The binder we are following covers a patch on a flavin reductase like domain-containing protein from Chloroflexota: a stretch of beta strand, a piece of helix and nearby loops. The binder is a nanobody, numbered sequentially along its chain. Our binding verdicts rest on how interfaces are judged in predicted structures, so structures and outcomes alike are computed, never measured.

Here is the target: MPVSAEMLRQAMRNWTTGVSVVTSCANGVCHGMTVNSFTSVSLDPPLVTVTLNRNTRTQALVAQSGVFGVTILREGQEAISKRFAGHSTEAVDRLAGLETFHLVTGVPLLKDGLVALDCRVVYEYPLPNSVLYIAEVLAIQSGEPGQPLVYHNRTYHKLVR

And here is the starting design, our first lead: QVQLVESGGGLVQAGGSLRLSCAASRRIDDDYTMAWFRQAPGKEREFVAKIWWIDGGTTYGDSVKGRFTISRDKGKNTVYLQMDSLKPEDTAVYYCAAKRVGRAARYAEYYKYWGQGTQVTVSS

Predicted complex (target, then binder):
Amino acid sequence: MPVSAEMLRQAMRNWTTGVSVVTSCANGVCHGMTVNSFTSVSLDPPLVTVTLNRNTRTQALVAQSGVFGVTILREGQEAISKRFAGHSTEAVDRLAGLETFHLVTGVPLLKDGLVALDCRVVYEYPLPNSVLYIAEVLAIQSGEPGQPLVYHNRTYHKLVR
Amino acid sequence: QVQLVESGGGLVQAGGSLRLSCAASRRIDDDYTMAWFRQAPGKEREFVAKIWWIDGGTTYGDSVKGRFTISRDKGKNTVYLQMDSLKPEDTAVYYCAAKRVGRAARYAEYYKYWGQGTQVTVSS
């Protein structure tokens, strides 16, 4: 019996992740989205991966520009996570009013996260509803030390010390 | 080995249209990326468009987005580039290129197979 989408969705609720915001720009237009698909796949060369759904503005910008930023969120940034999670569907600028900075690619990185990574796509793999990107990390900026925003079973958590 | 042959280039007035074709010498496998690049005299080769053979997913270079359309016909092993609203800046030799899916499609150095090119000239 084949695994259904609902079976996989329920199984994956048991998988705990950090929370990140992926940002990109093309032709002066910037956008971002919350993801929990981020992971490191190589240290040398320094490679990370994200999977982005094809019907998102952020995926389209990454495809167009070949670059993206990743901001790893800290505890207390649930509002940032929700802001970029697609609950605002209109022409709302998710980045408006947020402090951002740039490193080397020119994409905006969110201030006050745990870590910001500035990345260039080196691999792109089409999947039925998404694209898997592997990117070289060109620059890293650490924020103040702190605890991560944790995501598990559709709910935000924090680490217990 | 895949051989690629472009056709459809020529002279056209600004505002006009052309359609380029690129025929492959054998069946193109689903794990291929097909692309168009162009090179104007004295300039570096520029990414124009790509299409994933498996599902038709496309990406366009900034200077042509909204004016050019890449498409494919799997049965004819052919990639097309429909060029509308042509400008003198589009004057270039247009190359068809192919590589396996993986490396990012916008970088010419990742393409293994290249056609000999077809000239497009856009007069003002």
């Amino acid at each position: 019996m084949p695994v259904s989408a609902e079976m996989l969705r329920q199984a994956m609720r048991n998988w705990t992740t950090g929370v990140s915001v992926v940002t990109s720009c093309a032709n002066g237009v910037c956008h971002g989205m919350t993801v929990n698909s981020f992971t490191s796949v190589s240290l040398d060369p320094p490679l990370v991966t994200v999977t982005l759904n094809r019907n998102t503005r952020t995926q389209a910008l990454v495809a167009q520009s070949g670059v993206f930023g990743v901001t790893i969120l800290r505890e207390g940034q649930e509002a940032i996570s929700k802001r970029f999670a697609g609950h605002s569907t209109e022409a709302v600028d998710r980045l408006a009013g947020l402090e951002t900075f740039h490193l080397v690619t020119g994409v905006p990185l969110l201030k006050d996260g745990l870590v910001a990574l500035d990345c260039r796509v080196v691999y792109e793999y089409p999947l039925p509803n998404s694209v898997l990107y592997i990117a070289e990390v060109l620059a890293i900026q650490s924020g103040e030390p702190g605890q991560p925003l944790v995501y598990h079973n559709r709910t935000y958590h924090k680490l217990v010390r | 080995q895949v051989q690629l042959v472009e056709s459809g280039g020529g002279l056209v007035q600004a505002g006009g249209s052309l359609r380029l074709s690129c025929a492959a010498s054998r069946r193109i496998d689903d794990d291929y990326t097909m692309a168009w690049f162009r090179q104007a005299p004295g300039k570096e080769r520029e990414f124009v468009a790509k299409i994933w053979w498996i599902d038709g997913g496309t990406t366009y270079g900034d200077s042509v987005k909204g004016r050019f359309t890449i498409s494919r016909d799997k049965g004819k092993n052919t990639v097309y580039l429909q060029m509308d609203s042509l400008k003198p800046e589009d004057t270039a030799v247009y190359y068809c290129a192919a590589k396996r899916v993986g490396r990012a499609a916008r970088y010419a150095e990742y393409y293994k197979y290249w056609g000999q090119g077809t000239q497009v000239t856009v007069s003002s």

The nanobody's CDR3 lies along the target strand from V121 to P126 and reaches the helix at Q64. Its CDR2 meets the target's P126, V131 and R54.

## Variant 1: W52Y

We begin with W52Y in CDR2, where the tryptophan rests against the target's E124, P126 and V131. Relative to the starting design, the change seems to strongly disfavor complex formation in the model. No reliable placement of the binder emerges, so we can only infer that the smaller ring covers this patch poorly.

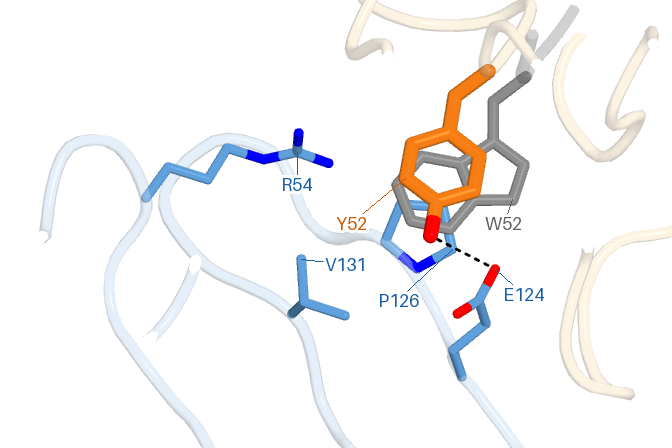
W52Y near target R54, E124, P126 and V131, with the old side chain gray, the new one orange and target residues blue. These views use one predicted model apiece and draw its polar contacts as dashes; the text counts only contacts that most of the models share.

## Variant 2: R106L

Next comes R106L in CDR3, replacing an arginine that hydrogen-bonds to the backbone of target Q64. Predicted affinity is higher, and this becomes the current lead. The leucine only grazes target A63 through G66, and binder Y60 loses its backbone hydrogen bond to Q64. These contacts don't explain the gain.

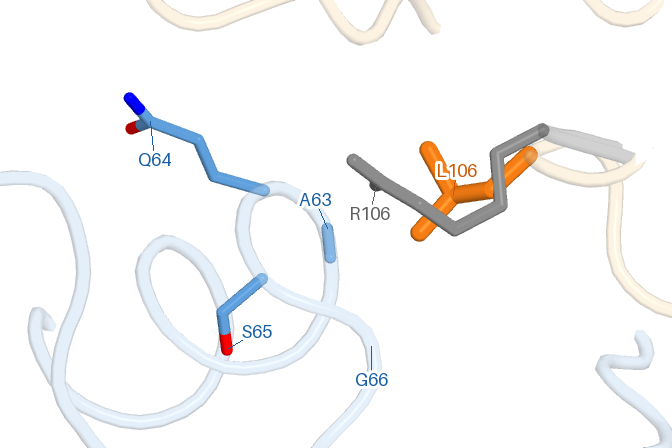
R106L beside target A63, Q64, S65 and G66.

## Variant 3: R100P and A105H

Two CDR3 changes arrive together, R100P and A105H. Binder R100 has no consistent target contact, while A105 hydrogen-bonds through its backbone to target E124. The modeled complex suggests tighter binding, and we carry both forward.

The histidine keeps that bond, adds others to E124 and the backbone of target A63, and nestles against both, bridging strand and helix. The proline makes no lasting contact but might stiffen the loop. We cannot divide the credit.

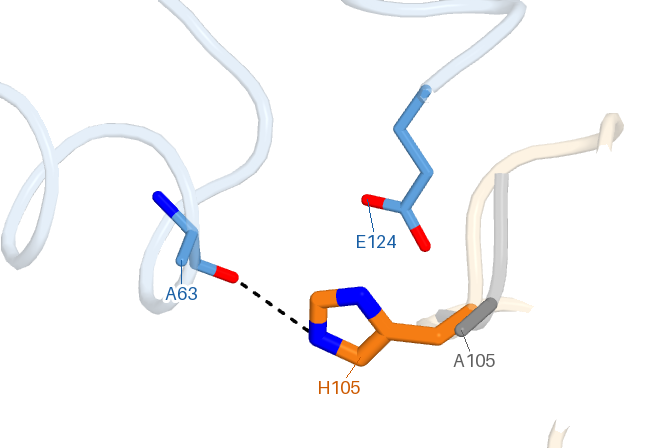
A105H with target A63 and E124.

## Variant 4: D55A and A104L

D55A replaces a CDR2 aspartate salt-bridged to target R54. A104L replaces an alanine that touches target V121 and V122 and pairs backbones with V122. The resulting binder is predicted to grip about as firmly as the current lead, which stays.

A55 now touches target P126, and L104 meets V121 and E124 while keeping the backbone bond. Binder W52 loses R54, and binder D62 and K65 lose hydrogen bonds to Q64. Gains and losses may cancel.

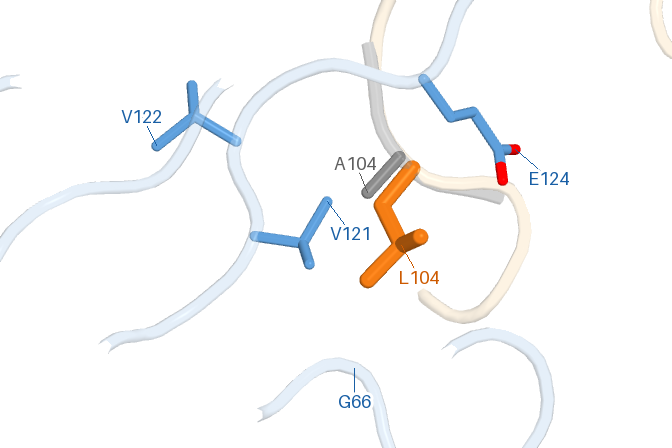
A104L among target G66, V121, V122 and E124.

## Variant 5: H105R

H105R swaps the histidine linking target A63 and E124 for arginine. This complex is expected to bind far less tightly than the current lead, and the model finds no dependable arrangement for it. A positive charge near a glutamate sounds attractive, but a long, flexible chain probably cannot reproduce the compact ring's fit.

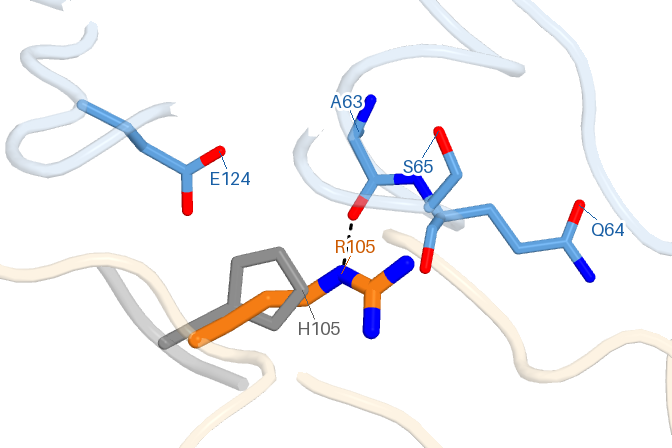
H105R near target A63, Q64, S65 and E124.

## Variant 6: R103K

R103K changes an arginine that lies against target Y123. What it produces is essentially unaltered predicted binding, so we keep arginine. Lysine lies against the same tyrosine, suggesting that either long, positively charged chain serves at this stage.

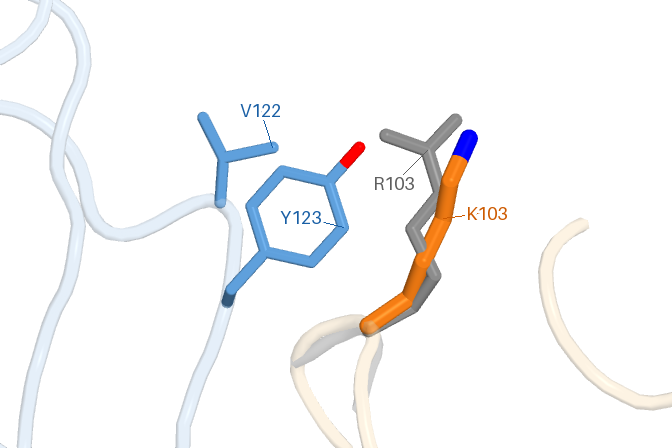
R103K beside target V122 and Y123.

## Variant 7: V101N

With V101N, we replace a valine that contacts target Y125 and P126. Relative to the current lead, the modeled change disfavors complex formation. Asparagine still reaches Y125 but loses P126. A polar amide is probably a poorer partner for these two rings than a hydrophobic valine.

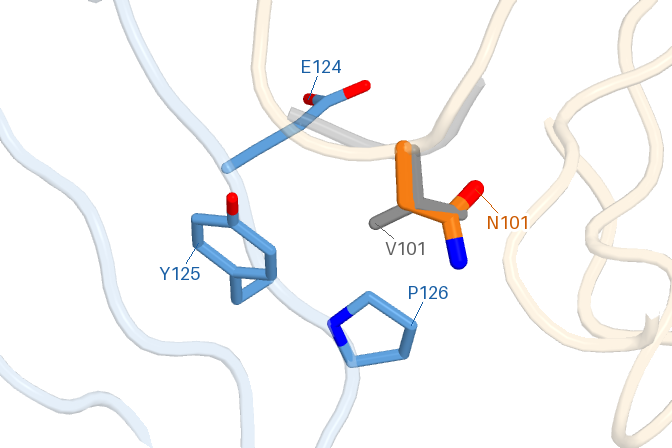
V101N with target E124, Y125 and P126.

## Variant 8: L106V

L106V shortens the leucine, which in the current lead rests on target S65. Predicted affinity is much lower. Valine only skims A63, Q64 and G66, and binder D62 and K65 lose their hydrogen bonds to Q64. Being hydrophobic appears insufficient here; leucine's reach or shape probably matters too.

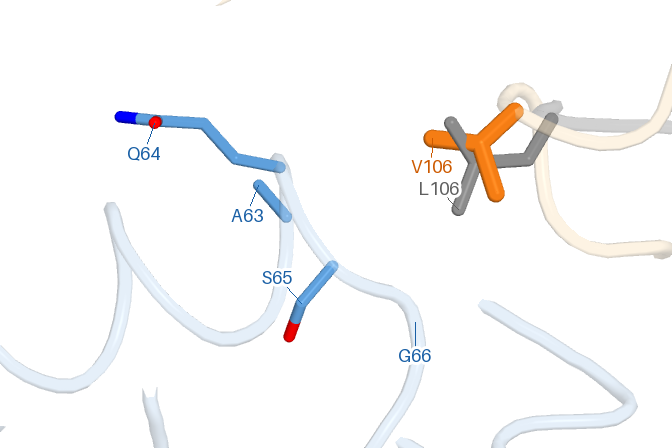
L106V beside target A63, Q64, S65 and G66.

## Variant 9: A104P

A104P returns to the alanine that touches target V121 and V122 and pairs backbones with V122. The modeled complex suggests that it tightens binding, giving us a new lead.

Proline has no backbone NH to donate, and that pairing disappears, but it still contacts both valines. Binder R103 now hydrogen-bonds to Y123 and the V122 backbone. Binder D62 switches from Q64 to target N27, and binder K65 also releases Q64. The rigid ring may hold the loop in a shape that suits its neighboring arginine.

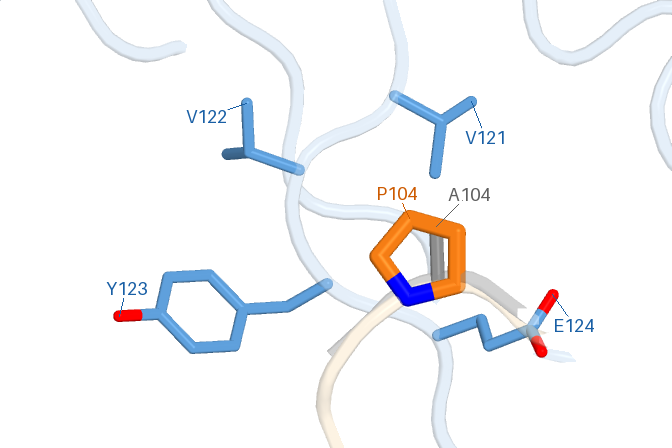
A104P along target V121, V122, Y123 and E124.

## Variant 10: R103Q and Y107D

R103Q replaces the arginine now bonded to target V122 and Y123, while Y107D replaces a tyrosine that just brushes S65 and G66. The pair yields a binder predicted to grip much less firmly.

Glutamine touches Y123 but makes neither hydrogen bond, D107 finds no stable partner, and binder V101 loses Y125. The missing bonds are a plausible cause, though either change could be responsible.

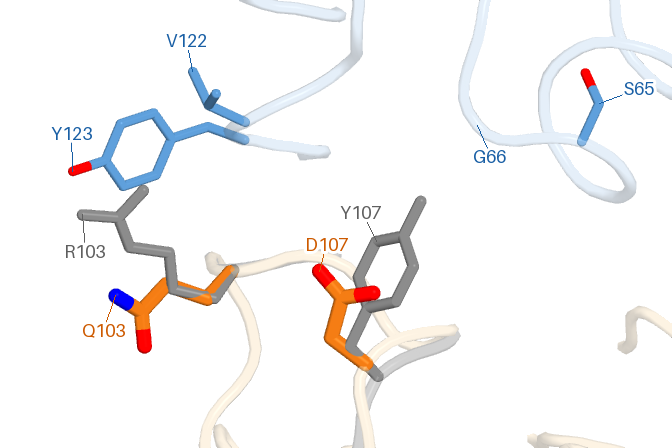
R103Q and Y107D near target S65, G66, V122 and Y123.

## Variant 11: D55W and P104T

Now D55W replaces the aspartate paired with target R54, and P104T replaces the proline on V121 and V122. The complex is expected to bind far less tightly than the current lead.

W55 lies against R54 and P126, but the salt bridge goes, as does binder W52's contact with R54. Threonine restores the backbone pairing with V122 yet loses the packing on both valines, and binder R103 loses its V122 bond. Binder D62 and K65 return to Q64. Either site could account for the drop.

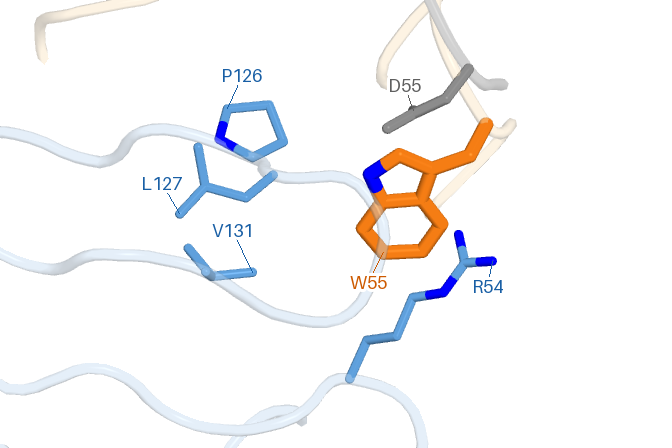
D55W with target R54, P126, L127 and V131.

## Variant 12: W52Y and Y107T

We revisit W52Y, this time with Y107T. The tryptophan now spans target R54, E124, P126 and V131, while Y107 lightly touches S65 and G66. The result is much weaker predicted binding.

Y52 hydrogen-bonds to E124 but packs only against P126, T107 has no persistent contact, and binder L106 loses Q64. Given W52Y's earlier showing alone, lost coverage is a likely contributor, though Y107T may add to it.

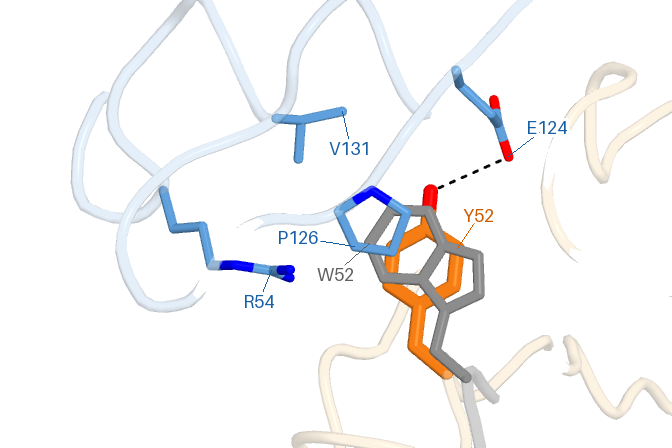
W52Y near target R54, E124, P126 and V131.

## Variant 13: P104E

P104E puts glutamate in place of the proline on target V121 and V122. In the model, this seems to disfavor complex formation. Glutamate touches V121 and regains the V122 backbone bond, but sits close to target E124, where like charges probably repel. Binder R103 also loses its hydrogen bond to Y123.

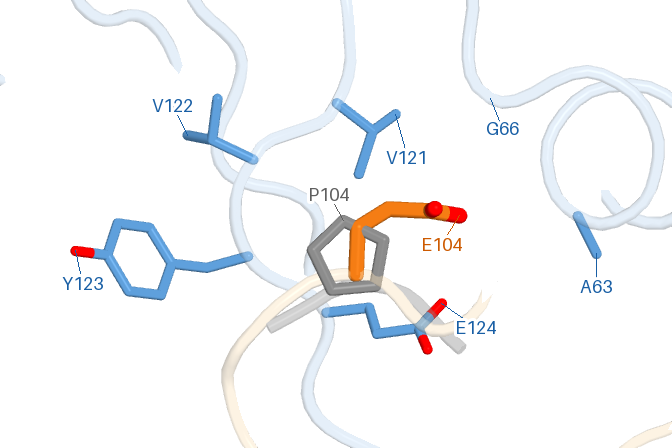
P104E among target A63, G66 and V121 through E124.

## Variant 14: R103I

R103I changes only the arginine that lies on target Y123 and hydrogen-bonds to it and V122. Predicted affinity falls far below the current lead's. Isoleucine still touches Y123, but both bonds vanish and binder V101 loses Y125. Hydrophobic contact alone apparently cannot replace a long chain with a charged tip.

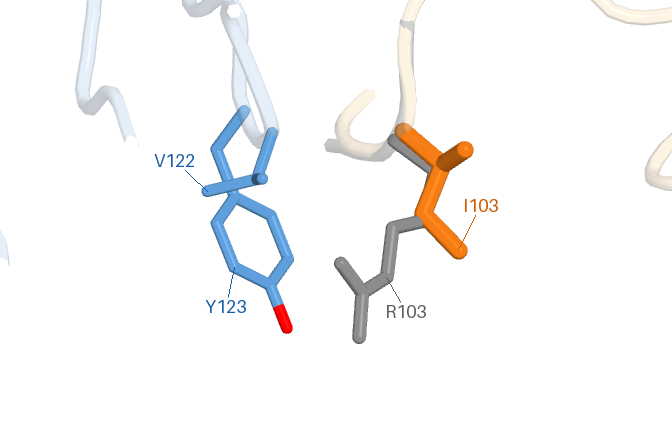
R103I beside target V122 and Y123.

## Variant 15: W52M

W52M offers methionine in place of the tryptophan covering target R54, E124, P126 and V131. The modeling suggests that binding loosens greatly, and gives no trustworthy pose. Taken with tyrosine, this suggests the patch needs tryptophan's broad, flat surface.

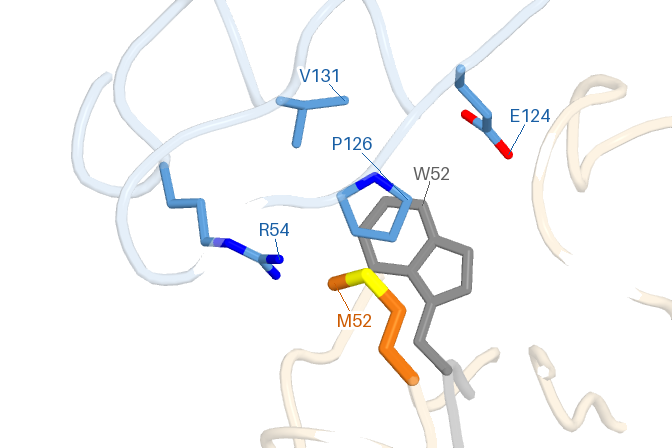
W52M near target R54, E124, P126 and V131.

## Variant 16: L106N

L106N replaces the leucine, now resting on target Q64 and S65, with a polar residue of similar size. This binder is predicted to grip less firmly. Asparagine holds no lasting contact, and binder T59 loses Q64, although binder Y60 and D62 gain hydrogen bonds to it. Leucine's nonpolar fit against the helix seems to count for more.

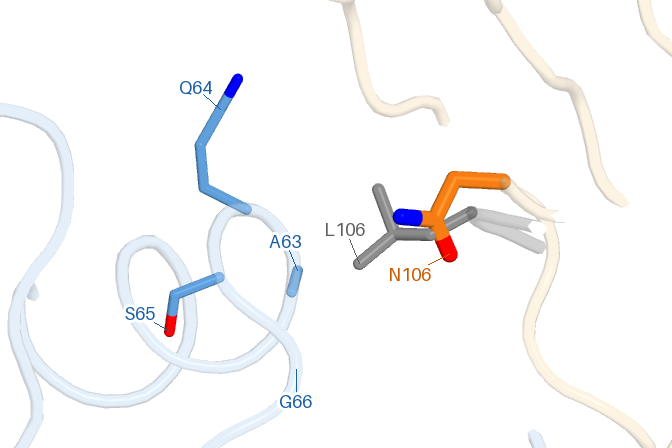
L106N beside target A63, Q64, S65 and G66.

## Variant 17: P104H

P104H places histidine where the proline meets target V121 and V122. The complex is expected to bind much less tightly than the current lead. Histidine hydrogen-bonds to the backbone of target V62 and touches A63, G66, V121 and E124, but binder R103 loses both its hydrogen bonds. The new contacts probably come at the cost of the loop's favorable shape.

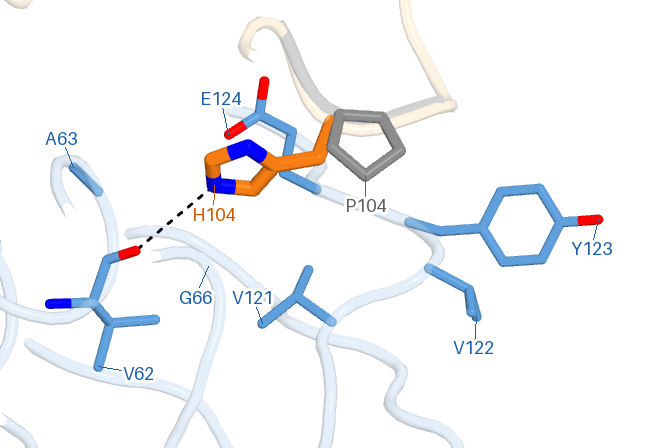
P104H among target V62, A63, G66 and V121 through E124.

## The design and the target

Our best design is variant 9, carrying R100P, A104P, A105H and R106L. It is predicted to bind far better than the start, with a confidently modeled interface.

Here is its sequence: QVQLVESGGGLVQAGGSLRLSCAASRRIDDDYTMAWFRQAPGKEREFVAKIWWIDGGTTYGDSVKGRFTISRDKGKNTVYLQMDSLKPEDTAVYYCAAKPVGRPHLYAEYYKYWGQGTQVTVSS

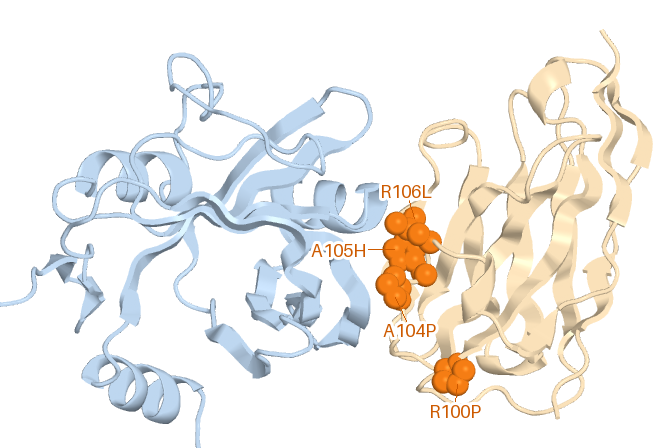
The whole final complex, with the target pale blue, the binder pale orange and side chains that differ from the start as orange spheres.

So what does this target want? The predictions favor a CDR3 fitted along its strand: hydrophobic valine at binder position 101 for Y125 and P126, G102 pairing backbones with E124, and a long, positive side chain at 103 for V122 and Y123. They favor proline at 104 against the two valines, histidine at 105 between A63 and E124, and leucine at 106 against the helix. In CDR2, they favor tryptophan at 52. Binder D55 keeps its salt bridge to R54, but its individual value, like that of P100 and Y107, remains untested.

They argue against shrinking binder W52, putting asparagine at 101 or 106, or shortening 106 to valine. They also discourage isoleucine at 103, glutamate or histidine at 104, and arginine at 105. Above all, they favor changes that preserve the neighbors' fit, since an added hydrogen bond can cost more than it brings.